A binder at this site faced a mixed chemical problem: a long loop with exposed backbone groups, flanked by strands and a helix where hydrophobic side chains lay beside charged ones. The target was a predicted acetyltransferase of the GNAT superfamily from Micromonospora, possibly one domain of it, and the binder was a nanobody. Every structure and effect described here was computed from a predicted complex, not measured.

Target sequence: MSSEEQALVAEELIDSVERGRFELYRDGELVGWLYYTHLKPNRYALRHTEVESSHQHQGVAGAMVRRVFDEIRAREGTITAICPFVVEFLSRTTTYADLIDARHPGYSDRAAAESAQAKTGG

Starting nanobody: QVQLQESGGGLVQAGGSLRLSCAASGSDFIISWMGWYRQAPGKQRELVAHSNNFGNTEYADSVKGRFTISRDNAKNTVYLQMNSLKPEDTAVYYCNAEAMNLNFRFYDYWGQGTQVTVSS

This is the structural model for those sequences.
């Protein structure tokens, strides 16, 4: 999308508690979603990231993960890194290292996260 | 299922050193924390040291500065270097691993224990 189109796009993150996922909308269109499970109250195991097929390669996953992390930080929560995309994202920056749950941090290696996801089918 | 294989331990004079190791094996799990607990006769099992897969460590106050935990994530193996040993360190040392399976169920796994005896 052009810079002018991005300036006009309304982006909104919605926590769909009933579906167990954060949902990213652009101009009212669902463009990505990130499934989670609560390990305990306010502790988010981030399990699986999806991007709508027509919106791939447009930075949707990265933008969504950043908004999800900001929201969890605002809730004073923590994350457990299960999703391979989240694992890789965390490996490339220290900006969100404070969110990683000390008791249950999740995978520190993307390859391990990918192998586990293939075994669970999801 | 996680299996823990411990080695090390034995009899040593006060001021001496020992090195314990514990390797975790199995599939379909995340091992977050690995480390060592100890239990002396008539006492409750207590944390000695443990390390998570992100490099965080915790030590009991009584061993801080004398014991060092290290971890090789590629081998799922933890090591406890015990220096400046004292008779009060005498105990059975148990390897522990805290793990999550692919269905987000949490388990604690324990080794069979190895005796450490420090003579004065």
């Amino acid at each position: 999308m052009s810079s002018e189109e991005q300036a006009l796009v309304a982006e909104e993150l919605i926590d769909s508690v009933e579906r167990g996922r954060f949902e990213l909308y652009r101009d009212g269109e669902l463009v990505g979603w990130l499934y989670y499970t609560h390990l305990k109250p306010n502790r988010y195991a981030l399990r699986h990231t999806e991007v709508e097929s027509s919106h791939q390669h447009q930075g949707v996953a990265g933008a969504m993960v950043r908004r999800v992390f900001d929201e969890i930080r605002a809730r004073e929560g923590t994350i457990t890194a299960i999703c391979p995309f989240v694992v890789e994202f965390l490996s490339r920056t220290t900006t969100y290292a404070d969110l990683i749950d000390a008791r249950h941090p999740g995978y520190s290696d993307r390859a391990a996260a990918e192998s586990a996801q293939a075994k669970t089918g999801g | 299922q996680v299996q823990l294989q411990e080695s090390g331990g034995g009899l040593v004079q006060a001021g001496g050193s020992l090195r314990l190791s514990c390797a975790a094996s199995g599939s379909d799990f995340i091992i977050s924390w690995m480390g060592w607990y100890r239990q002396a006769p008539g006492k409750q099992r207590e944390l000695v040291a443990h390390s998570n897969n992100f490099g965080n460590t915790e030590y009991a106050d009584s061993v801080k500065g004398r014991f060092t935990i290290s971890r090789d994530n590629a081998k799922n193996t933890v090591y406890l270097q015990m220096n400046s040993l004292k008779p009060e360190d005498t105990a059975v040392y148990y390897c522990n691993a805290e793990a999550m399976n692919l269905n987000f169920r949490f388990y604690d796994y324990w080794g069979q224990g190895t005796q450490v005896t420090v003579s004065s």

Numbering ran sequentially along each chain, not by an antibody scheme, and all mutations were in the nanobody.

## Round 1: positions 27 and 102

With p.Ser27Lys and p.Leu102Phe, predicted affinity was lower, and the starting sequence remained the working design. Ser27 in CDR1 had only grazed the target's Lys119, while Leu102 in CDR3 had rested against target Thr120. The variant could not be placed reliably. Repulsion between lysines or an oversized ring beside the helix could have been responsible.

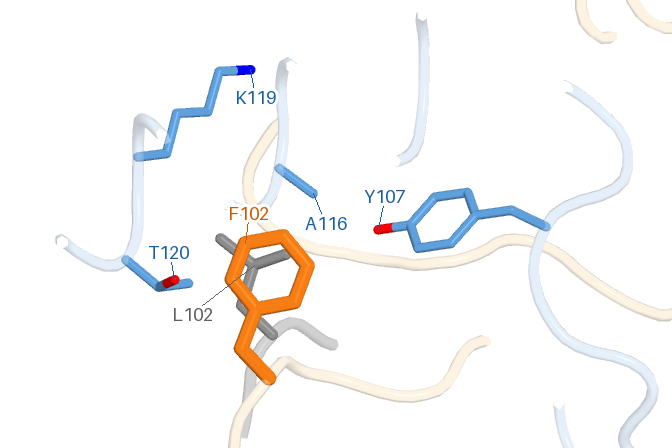
Close-up of p.Leu102Phe with target Tyr107, Ala116, Lys119 and Thr120, showing the old side chain in gray, the new one in orange and target residues in blue. Throughout, dashed lines are the polar contacts of just the one model drawn; some don't hold up in repeat predictions, and the text doesn't count them.

## Round 2: positions 30 and 98

The pair p.Ile30Tyr and p.Glu98Asp outperformed the working design in silico, and both were kept. Ile30 in CDR1 had lain against target Gly106 and Tyr107. Tyrosine preserved those contacts, reached Ala112 and added hydrogen bonds to Ser108 and Asp109, which an aliphatic side chain could not offer. In CDR3, the shorter Asp98 retained the salt bridge to target Arg103. Elsewhere, the binder's Asn53 gained a hydrogen bond to target Ser108, and its Met100 met target Ile82 and Tyr107. Tyrosine seemed the likelier contributor, though neither mutation was tested alone.

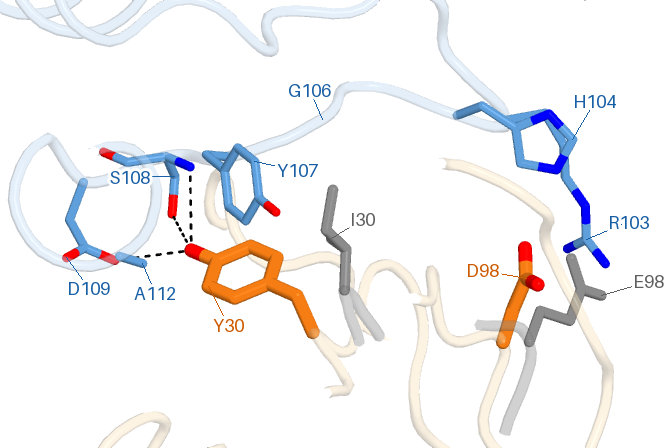
Close-up of p.Ile30Tyr and p.Glu98Asp with target Arg103, His104, Gly106 to Asp109 and Ala112.

## Round 3: positions 30 and 53

Combining p.Tyr30Val with p.Asn53Ser was predicted to be severely damaging, so neither was adopted. Tyr30 and CDR2's Asn53 had both hydrogen-bonded to target Ser108, and Asn53 also to the Gly106 backbone. No dependable binding mode emerged, perhaps because shortening both side chains loosened two holds on the same loop.

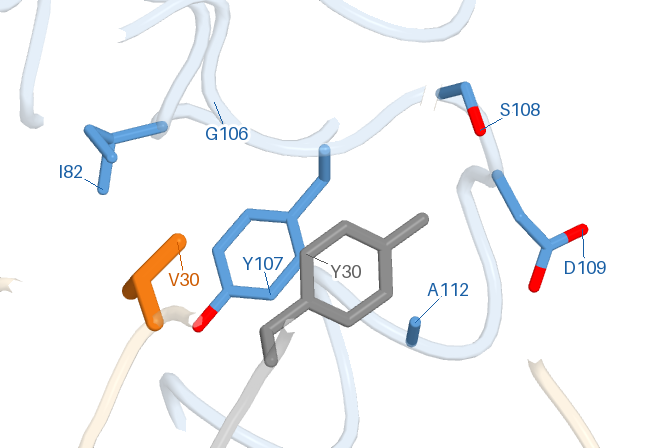
Close-up of p.Tyr30Val with target Ile82, Gly106 to Asp109 and Ala112.

## Round 4: position 104

On its own, p.Phe104Leu was predicted to be advantageous, and it joined the working design. Both residues at this CDR3 position lay against target Arg47 and Ile82, so the contacts did not explain the gain. The smaller, more flexible leucine may simply have fitted that surface better.

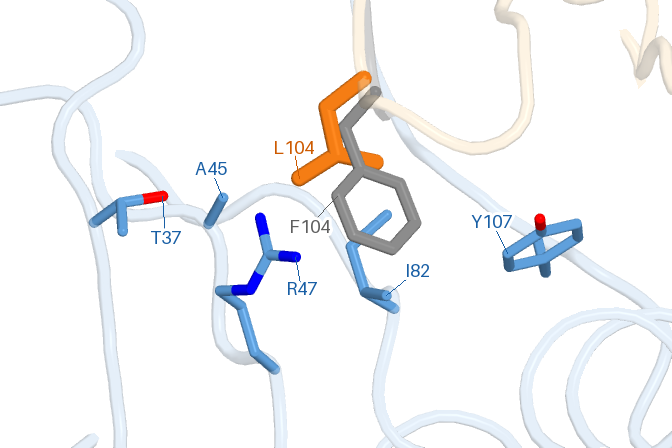
Close-up of p.Phe104Leu with target Thr37, Ala45, Arg47, Ile82 and Tyr107.

## Round 5: position 30

The single mutation p.Tyr30Thr underperformed in silico, and tyrosine stayed. Threonine touched only target Tyr107, giving up Gly106, Ala112 and the hydrogen bonds to Ser108. The binder's Ser32 also left target Pro105, and its Asn53 lost a hydrogen bond to Ser108, although its Leu104 picked up target Leu39. A hydroxyl alone was apparently insufficient without the ring's reach and surface.

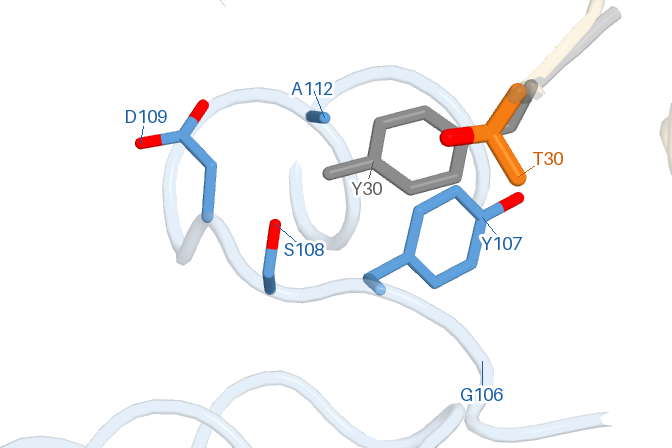
Close-up of p.Tyr30Thr with target Gly106 to Asp109 and Ala112.

## Round 6: position 54

After p.Phe54Pro, predicted affinity was far lower, and the mutation was discarded. Phe54 in CDR2 had covered target Ile100, Pro105, Tyr107 and Ser108, whereas the proline variant had no trustworthy placement. Proline probably removed too much hydrophobic surface and may also have distorted CDR2.

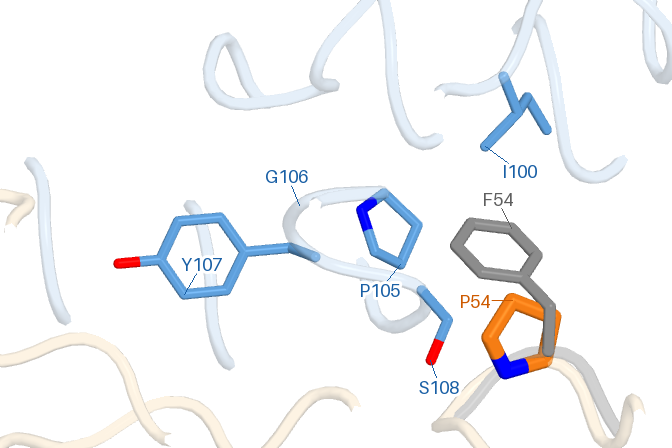
Close-up of p.Phe54Pro, laid onto the earlier design's pose, with target Ile100 and Pro105 to Ser108.

## Round 7: positions 30 and 33

Together, p.Tyr30Thr and p.Trp33Tyr underperformed badly in silico and were dropped. Thr30 again reached only target Tyr107, and the binder's Ser32 and Asn53 again lost contacts. Trp33 in CDR1 had hydrogen-bonded to the backbone of target Ala102 and Arg103; tyrosine touched and bonded to Arg103 alone. New hydrogen bonds from binder Asn52 to target Ala102 and from binder Asp98 to target His104 did not compensate. Because p.Tyr30Thr alone had cost less, the indole seemed to matter too.

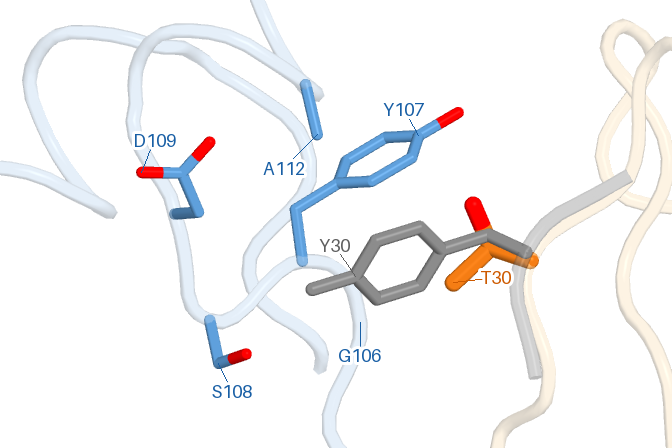
Close-up of p.Tyr30Thr with target Gly106, Tyr107, Ser108, Asp109 and Ala112.

## Round 8: positions 98 and 104

For p.Asp98Ser with p.Leu104Asn, predicted affinity was much lower, leaving the working design unchanged. Ser98 lost the salt bridge to target Arg103 and found no lasting partner. Asn104 kept target Ile82 but not Arg47, and the binder's Phe106 came away from target Leu39. Both the missing charge and an amide on a hydrophobic patch were plausible causes.

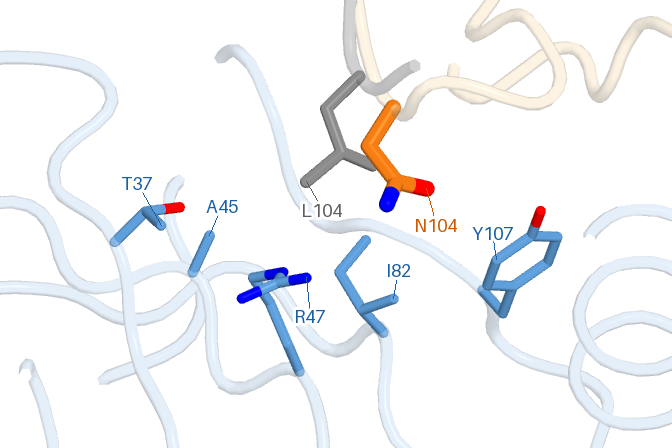
Close-up of p.Leu104Asn with target Thr37, Ala45, Arg47, Ile82 and Tyr107.

## Round 9: positions 28 and 32

The CDR1 mutations p.Asp28Leu and p.Ser32Thr were predicted to be tolerated, with essentially no change, and were not carried forward. Leu28 traded a salt bridge with target Lys119 for nonpolar contact with the same residue, while Thr32 sat against target Pro105 as serine had. That salt bridge therefore looked replaceable.

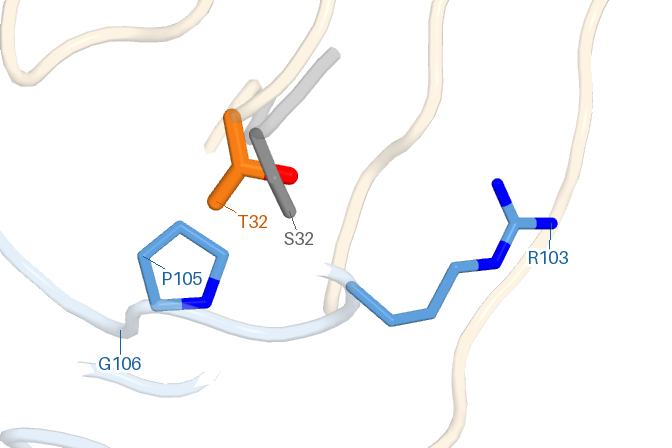
Close-up of p.Ser32Thr with target Arg103, Pro105 and Gly106.

## Round 10: positions 53 and 104

Introducing p.Asn53Thr and p.Leu104Phe was predicted to be highly damaging, and both were rejected. Asn53 had bonded to target Gly106 and Ser108, and Leu104 had touched target Arg47 and Ile82, but the variant's position was uncertain. Earlier designs had been placed with Phe104, which suggested that losing the asparagine amide contributed heavily.

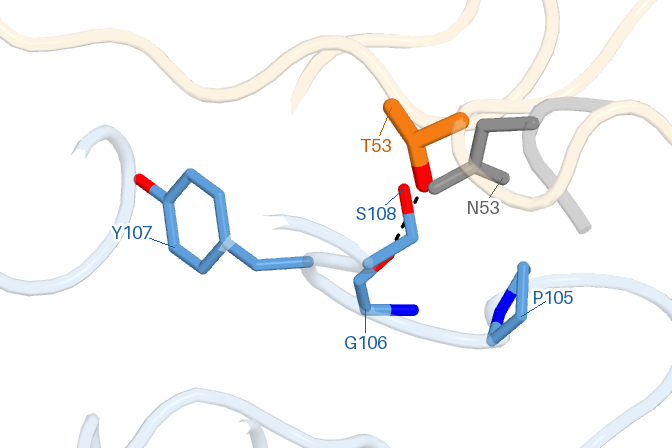
Close-up of p.Asn53Thr with target Pro105 to Ser108.

## Round 11: positions 56 and 106

With p.Asn56Val and p.Phe106Trp, predicted affinity was higher, and both entered the working design. Position 56 in CDR2 made no persistent contact before or after. In CDR3, Trp106 kept phenylalanine's contacts with target Leu39 and His104 and extended to Thr80. The broader ring offered the more direct explanation, but an indirect effect of valine could not be excluded.

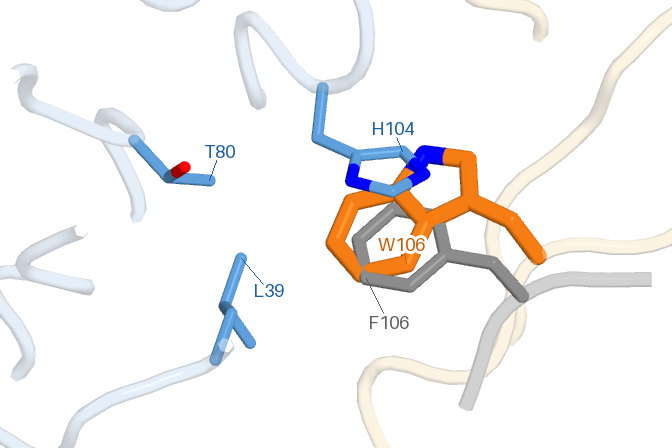
Close-up of p.Phe106Trp with target Leu39, Thr80 and His104.

## Round 12: positions 54 and 102

A variant carrying p.Phe54Tyr and p.Leu102Lys strongly underperformed in silico and was set aside. Tyr54 kept phenylalanine's partners and added a hydrogen bond to the target's Tyr107 backbone. Lys102, however, abandoned leucine's contacts with target Ala116, Lys119 and Thr120. A positive charge near Lys119 was the more obvious suspect, though burying the new hydroxyl might also have carried a cost.

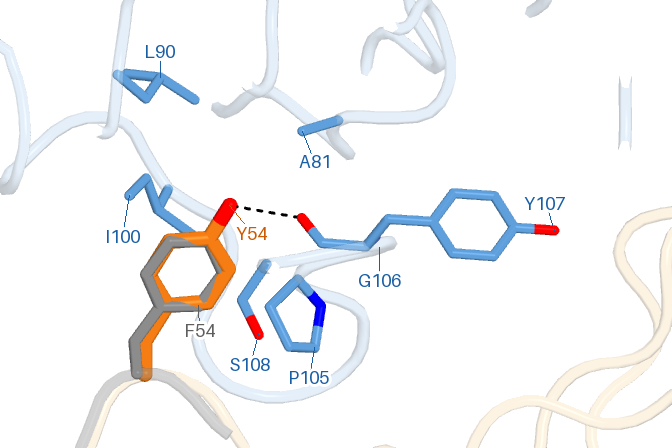
Close-up of p.Phe54Tyr with target Ala81, Leu90, Ile100 and Pro105 to Ser108.

## Round 13: positions 30 and 106

The reversions p.Tyr30Ile and p.Trp106Phe gave lower predicted affinity, so both larger rings remained. Ile30 touched only target Tyr107, forfeiting the hydrogen bonds to Ser108 and Asp109, and Phe106 no longer reached target Thr80. Binder Asn52 gained target Pro105, but binder Asn53 lost a bond to target Ser108 and binder Met100 left target Gly106. This agreed with the earlier gains without separating the two positions.

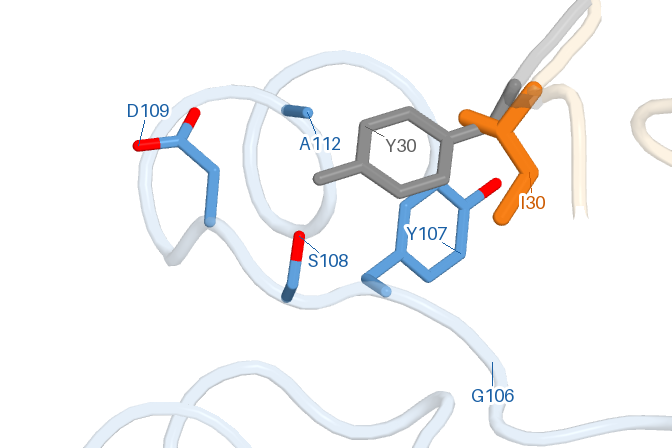
Close-up of p.Tyr30Ile with target Gly106 to Asp109 and Ala112.

## Round 14: positions 53 and 100

The combination of p.Asn53Val and p.Met100Glu was predicted to be very damaging and was not retained. Asn53 had bonded to the target loop, and Met100 in CDR3 had nestled against target Ile82, Gly106 and Tyr107. The modelled complex became unreliable. Valine had no side-chain hydrogen-bonding group and glutamate brought charge to a largely nonpolar spot, so either could have been at fault.

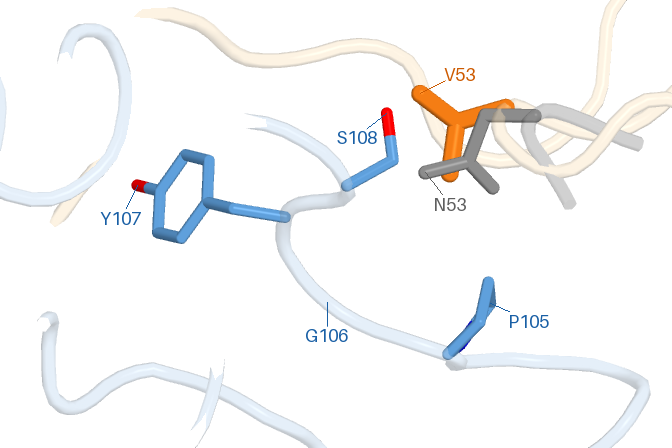
Close-up of p.Asn53Val with target Pro105 to Ser108.

## Round 15: positions 102 and 104

With p.Leu102Ile and p.Leu104Phe, the design underperformed by a wide margin in silico, and both leucines stayed. Ile102 kept target Thr120 but lost Ala116 and Lys119, perhaps because its branch lay closer to the backbone. Phe104 again touched target Arg47 and Ile82, just as leucine had, although round 4 had already favored leucine there.

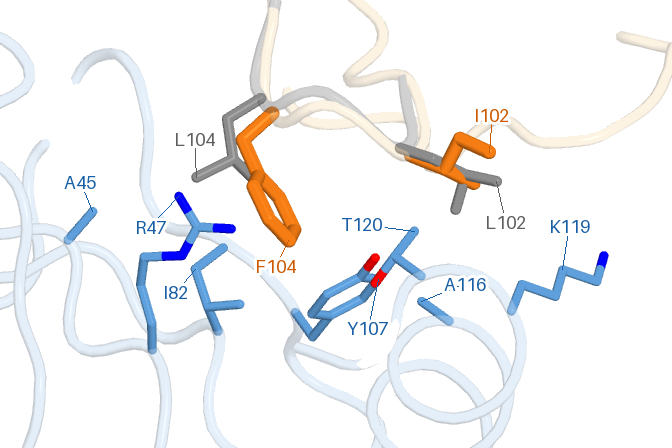
Close-up of p.Leu104Phe and p.Leu102Ile with target Ala45, Arg47, Ile82, Tyr107, Ala116, Lys119 and Thr120.

## The final design and the target's preferences

The best design came from round 11 and carried p.Ile30Tyr, p.Asn56Val, p.Glu98Asp, p.Phe104Leu and p.Phe106Trp. Its predicted affinity was far higher than that of the start, and its interface was modelled with confidence.

Final nanobody: QVQLQESGGGLVQAGGSLRLSCAASGSDFYISWMGWYRQAPGKQRELVAHSNNFGVTEYADSVKGRFTISRDNAKNTVYLQMNSLKPEDTAVYYCNADAMNLNLRWYDYWGQGTQVTVSS

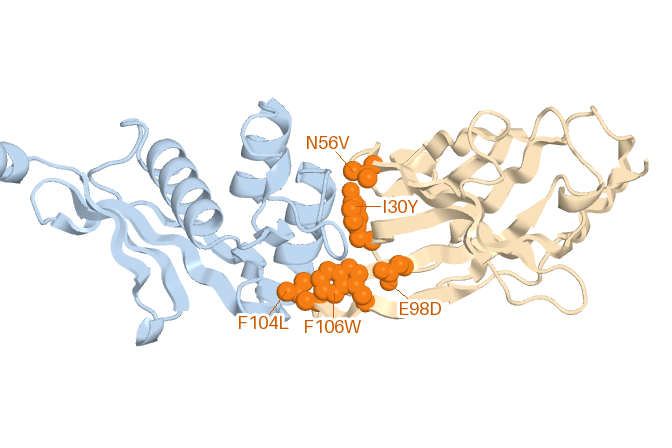
The whole final complex, with the target in pale blue, the binder in pale orange and side chains that differ from the start as orange spheres.

Along the target loop from Ile100 to Asp109, the predictions favored aromatic surface combined with well-placed hydrogen bonds: the binder's Tyr30 and Asn53 around Ser108, its Phe54 over Ile100 and Pro105, and its Trp33 at the Ala102 backbone. They also favored an acidic residue at binder position 98, facing target Arg103.

In the rest of CDR3 they favored hydrophobic side chains of particular shapes: Met100 against target Ile82 and Tyr107, Leu102 along the helix, Leu104 beside target Arg47 and Ile82, and probably Trp106 across target Leu39, Thr80 and His104. Binder positions 28 and 32 appeared more permissive.

The clearest things to avoid, each tested alone, were threonine at binder position 30, proline at 54 and phenylalanine at 104. On the weaker evidence of paired mutations, the predictions also disfavored replacing Trp33, Asn53 or Leu102, removing the charge at 98, and putting charged or polar side chains at 100, 102 or 104.